The target was the bacterial HicB-like antitoxin of toxin-antitoxin system domain-containing protein.

Target sequence: MPHYIAIVHKDDSSAYGISFPDLPGCFSAADGEGEILPNAMEALELYFEDVSDHPAPKGIEEVRAMPQIAADLTSGAYLIAVPYRFNGGKSQRVNITLPKGLLRLIDEEAARRKMTRSAFIGQAAEREVLE

Starting nanobody binder, numbered sequentially along the chain: QVQLQESGGGLVQPGGSLRLSCAASGFTKSKDIQSWVRQAPGEGREWVSTIFWSGRVIYYADSVKGRFTIARDNVKNTLYLLMDSLKSDDTAVYYCARRKGGNPLGDYWGQGTQVTVSS

Computed backbone of the complex, before any changes:
Amino acid sequence: MPHYIAIVHKDDSSAYGISFPDLPGCFSAADGEGEILPNAMEALELYFEDVSDHPAPKGIEEVRAMPQIAADLTSGAYLIAVPYRFNGGKSQRVNITLPKGLLRLIDEEAARRKMTRSAFIGQAAEREVLE
Amino acid sequence: QVQLQESGGGLVQPGGSLRLSCAASGFTKSKDIQSWVRQAPGEGREWVSTIFWSGRVIYYADSVKGRFTIARDNVKNTLYLLMDSLKSDDTAVYYCARRKGGNPLGDYWGQGTQVTVSS
């Protein structure tokens, strides 16, 4: 459920321009309002496609206070929170330890849904993170 | 047909200056986000600078802030990169890029122009 804050710019005769203060070189654009969020999400996916490190996102109040951003906001720009979905990236092998009883319940429910243990855990974690 | 053509690269001593140009053809409007991206030998592509279509919103990589200036001429449909105080670390092939979708590095690329900073 990490969200990266993006700043959206528009002038009278342009498309929407999108930039990410936390992510140098990450930009997107949209011709209409309805494409802003989908295109911003695609930009994050592409930006992180070959990157193993993800910078910690700044919160919206922290971004709003940045001098360059504050100036842009007075000029009519605005901020949006853009979710980044872990399930869109490459799988990474990790080791975890869970209580035996909980693990059994996880495996029973995963089997009922015809899922692997990893897929079930990932889906459940994604639901909690993306509240 | 969309085409981007970089020019203005060359050999320069440390501390020197160059102006790169990128001529665009086949684009029907100047509303694209335009960028310079560079690639040093044996390395991946590195974003350098981006200018939004209004010309008012401009971003630079930390490694070039204060030394490089991006600009564009909408009448000539040309993007520029003025590079001052060049360092050996600036040696790379420089590409201009334009963007239409979500690709953060750009959807269209030129052939590149070589910049070499060497004493």

All structures and binding outcomes here were computed, not measured.

Trial 1 made the replacement W53L in CDR2 of the starting binder, which served as the template, the best design so far. W53 hydrogen-bonded to target S14 and lay along S14 through G17. For predicted binding, W53L was neutral, and the template stayed. Leucine touched target H9, D11 and S14, perhaps offsetting the loss of other contacts, including those of binder K31.

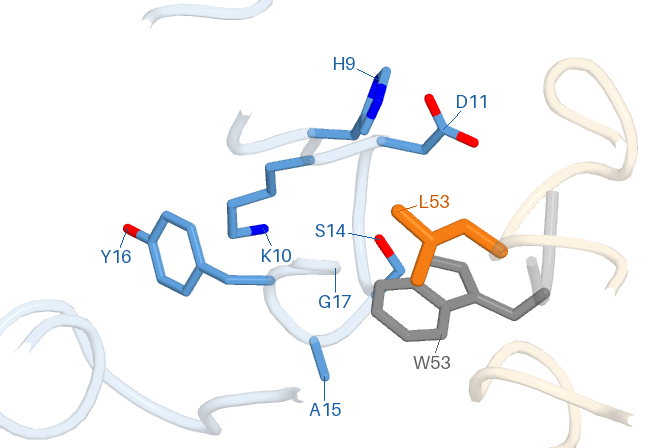
W53L beside target H9, D11 and S14 through G17, with the old side chain gray, the new one orange and target residues blue. Throughout, dashed lines are the polar contacts of just the one model drawn; only those that persist from model to model count as bonds in the text.

Trial 2, W53I/R56H, changed the same tryptophan and a CDR2 arginine that grazed target D11. Set against the template, the variant was indistinguishable in modelled binding and was not kept. I53 touched only target S14, and H56 made no lasting contact. The tryptophan's broad contact thus seemed dispensable in this template.

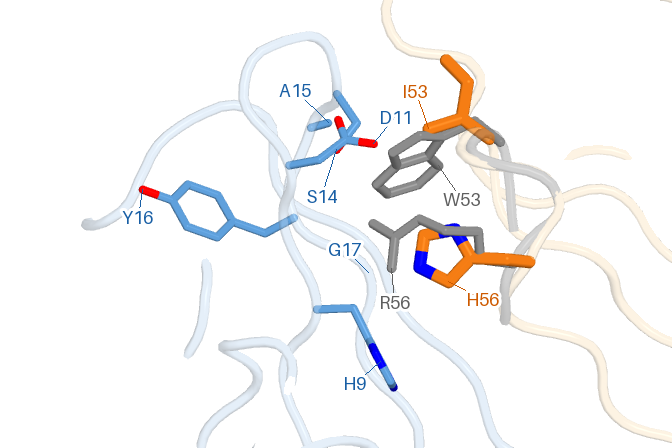
W53I/R56H with target H9, D11 and S14 through G17.

Trial 3, Y59D, replaced a CDR2 tyrosine that hydrogen-bonded to target S19 and rested against S19 and F27. The replacement compromised predicted affinity and was dropped. No reliable complex emerged, but a short, charged aspartate would plausibly cover a phenylalanine less well than an aromatic ring.

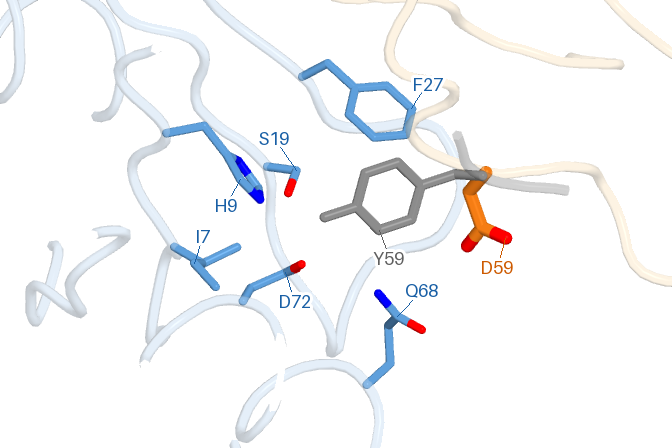
Y59D with target H9, S19 and F27.

Trial 4 combined T50I/R56E in CDR2, where T50 touched target F27 and R56 brushed target D11. As far as computed binding went, the pair was detrimental, and the template stood. The binder could not be placed with confidence. Isoleucine may have crowded target F27, or glutamate repelled target D11.

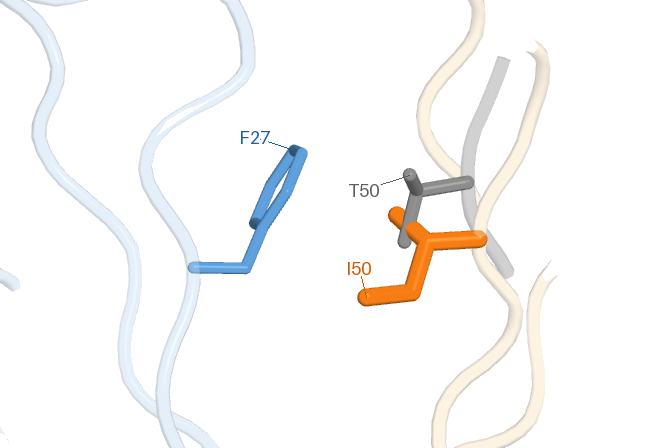
T50I beside target F27.

Trial 5, S54G, removed a CDR2 side chain at the edge of target D11. Predicted binding could not be told from that of the template, which remained. G54 held no stable contact. Binder I33 gained target S28 and A29 while binder K31 and W53 lost packing against target S14, possibly an even exchange.

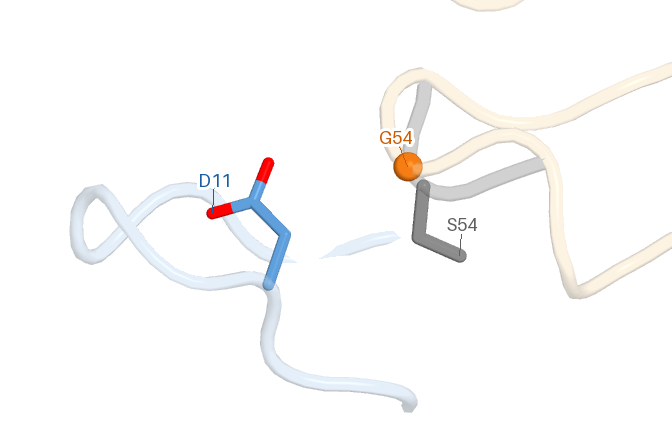
S54G beside target D11.

Trial 6, V57Y, enlarged a CDR2 valine that touched target H9. The replacement boosted predicted affinity and entered the template. Y57 reached both H9 and D11 of the target, and binder W53 gained a hydrogen bond to that aspartate, while binder K31 shifted from target S13 and S14 to A15. The larger ring probably covered this patch more fully.

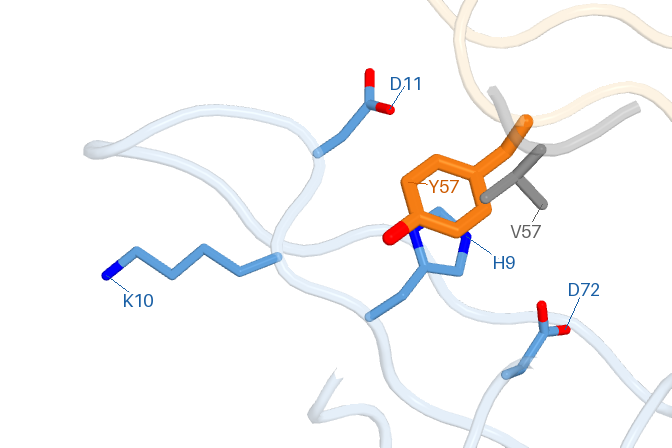
V57Y with target H9, K10, D11 and D72.

Trial 7 was I33K/R99Y. I33 in CDR1 lay against target F27 and S28, and R99 in CDR3 hydrogen-bonded to the F27 backbone. For modelled binding, the pair was severely detrimental and was discarded. No dependable arrangement was found. A buried charge or a bulky ring near target F27 could each have been responsible.

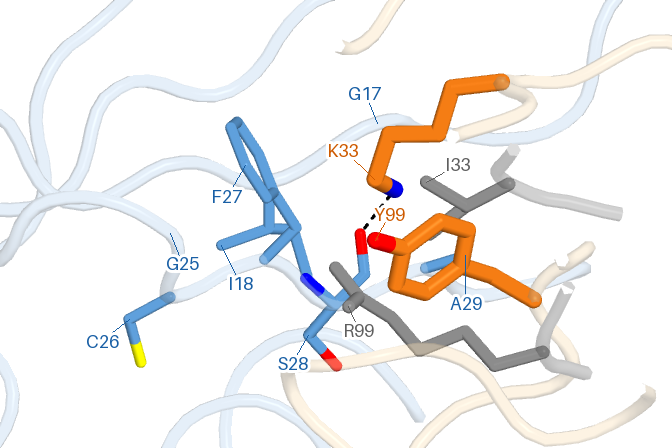
I33K/R99Y with target G17, I18 and G25 through A29.

Trial 8, S54H, returned to a serine that, in the current template, hydrogen-bonded to both the side chain and backbone of target D11. Against the template, predicted binding was inferior, so serine stayed. H54 only skimmed the aspartate, and binder Y57 lost contact with it. Histidine was probably too large to reproduce serine's close hydrogen bonding.

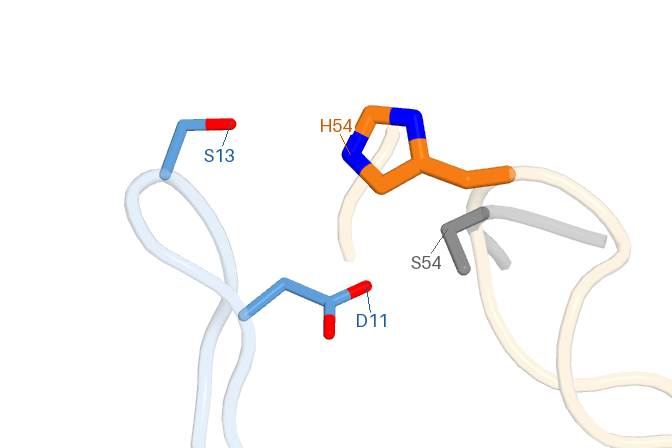
S54H with target D11 and S13.

Trial 9, T50P/Y57I, altered the threonine on target F27 and the tyrosine on target H9 and D11. The pair weakened computed affinity and was set aside. The binder shifted: P50 still touched target F27, but binder F52 no longer did, and I57 had no steady partner. Either proline's backbone constraint or the missing tyrosine ring might explain the decline.

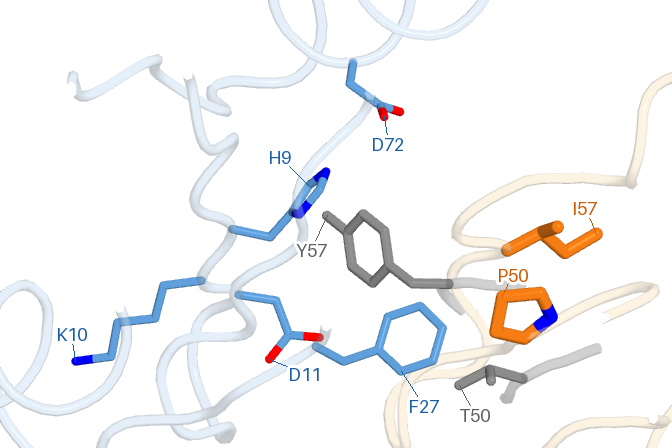
T50P/Y57I with target H9, D11 and F27.

Trial 10 was F52E/G102R. F52 in CDR2 contacted target H9, D11, G17 and F27, while G102 in CDR3 lightly met the target's F27 strand and E42 helix. In terms of predicted binding, the pair was strongly detrimental, leaving the template unchanged. The complex was too uncertain to read. Putting a charge in place of a well-packed ring was a likely cause, though arginine could have contributed.

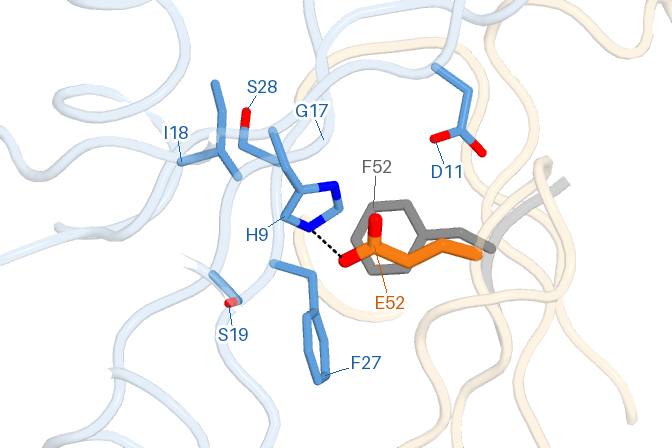
F52E with target H9, D11, G17 and F27.

Trial 11, R99S/G102K, changed that same glycine and the arginine bonded to the backbone of target F27. Modelled binding was superior to the template's, and both replacements were carried forward. S99 had no persistent contact, K102 lay against target N39 and E42, and new hydrogen bonds joined binder G101 to target A29 and binder Y59 to target S19. Lysine may have suited the acidic E42, and serine may have let the loop settle, but their effects were not separated.

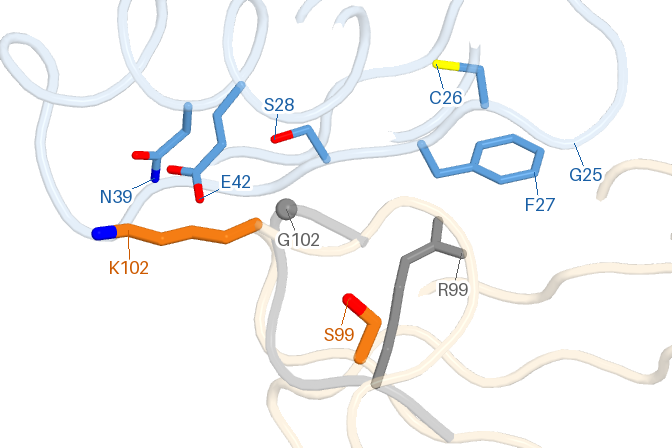
R99S/G102K with target F27, S28, N39 and E42.

Trial 12, F52H, exchanged the ring that sat against target H9, G17 and F27. The replacement sharply compromised predicted affinity and was rejected. No trustworthy placement resulted. Since histidine is also aromatic, the site apparently needed phenylalanine's size or nonpolar character.

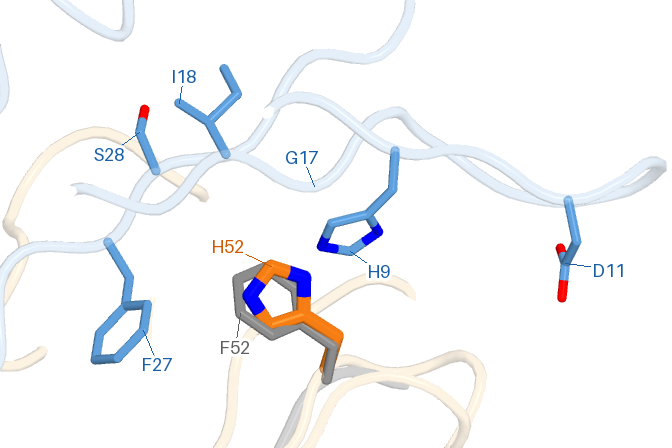
F52H with target H9, G17 and F27.

Trial 13 was T50R/G101T. T50 touched target F27, and the backbone of G101 in CDR3 hydrogen-bonded to target S28 and A29. As far as computed binding went, the pair was highly detrimental, and the template held. The binder's position was unresolved. Arginine may not have fitted beside target F27, or threonine may have distorted a backbone conformation that favored glycine.

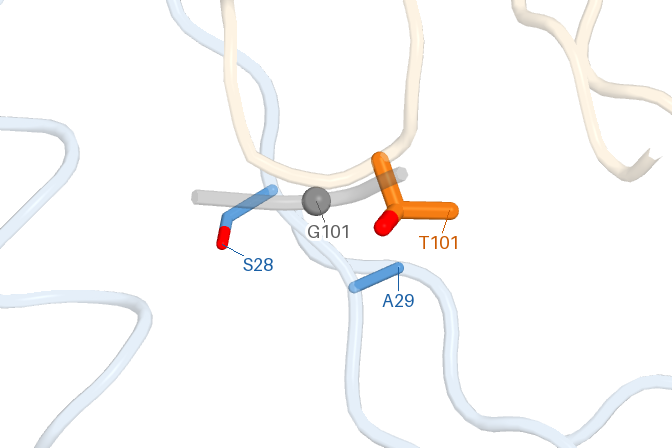
G101T with target S28 and A29.

Trial 14, K29F, changed a CDR1 lysine with no regular target contact. Compared with the template, predicted binding was indistinguishable, and the variant was not adopted. F29 also stayed clear of the target. Binder K31 gained contacts with target S13 through A15 while binder I33 and W53 lost theirs along target F27 through A29, changes that may have cancelled.

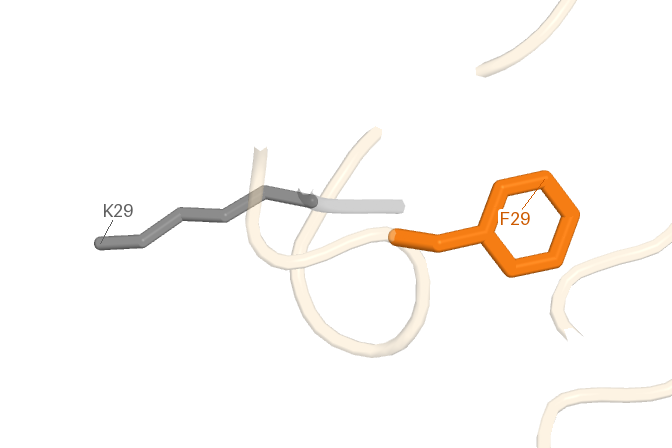
K29F, with no target residue near enough to be drawn.

Trial 15, K29F/S99Q, replaced two residues that both lacked steady target contacts. The pair raised modelled affinity and became part of the template. Q99 reached target F27, F29 remained free, and the other contacts moved as in trial 14. Because K29F alone had been neutral, glutamine's longer reach probably supplied the gain.

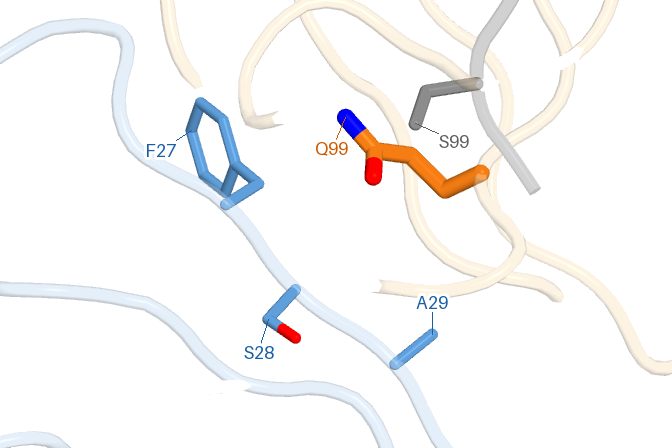
S99Q with target F27, S28 and A29.

Trial 16, Q99H, replaced the glutamine now resting on target F27. For predicted binding, it was beneficial and was kept. H99 retained that contact, while binder Y59 gained packing against target S19 and binder K102 against target N39. A compact, flat ring may have fitted better beside the phenylalanine.

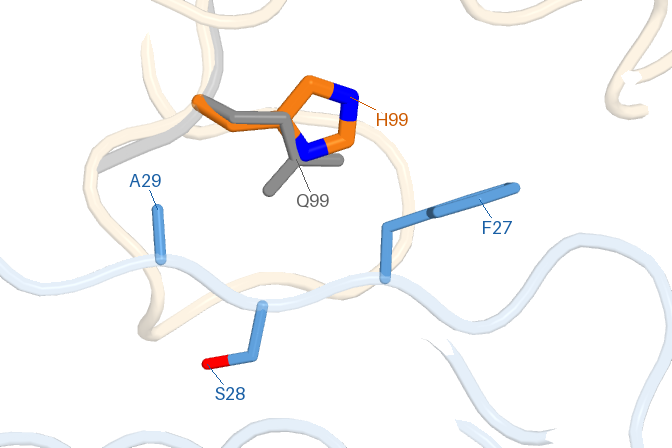
Q99H with target F27, S28 and A29.

The best design overall was K29F/V57Y/R99H/G102K relative to the start. It ranked far above the start in predicted binding, and its interface was modelled with confidence.

Final sequence: QVQLQESGGGLVQPGGSLRLSCAASGFTFSKDIQSWVRQAPGEGREWVSTIFWSGRYIYYADSVKGRFTIARDNVKNTLYLLMDSLKSDDTAVYYCARHKGKNPLGDYWGQGTQVTVSS

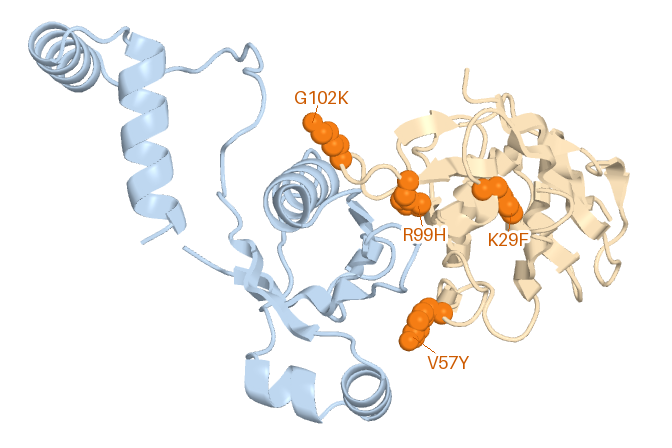
The whole final complex, with the target pale blue, the binder pale orange and the side chains that differ from the start as orange spheres.

The predictions favored a binder that surrounded target F27 with mostly aromatic side chains: framework W47, then T50, F52 and Y59 in CDR2, and H99 in CDR3. Single replacements supported phenylalanine at 52, tyrosine at 59 and histidine at 99. Near target H9 and D11, they favored tyrosine at binder position 57 and a small residue at 54, while 53 tolerated leucine or isoleucine in the starting design. In the best CDR3, G101 offered its backbone to target S28, K100 formed a salt bridge with target D31, and K102, N103 and P104 lined the target helix from N39 to Y47, although none of these was tested alone.

The predictions argued against histidine at binder positions 52 and 54 and aspartate at 59. Less certainly, because the replacements came in pairs, they also argued against a charge at 33 or 52 and against replacing T50 or G101.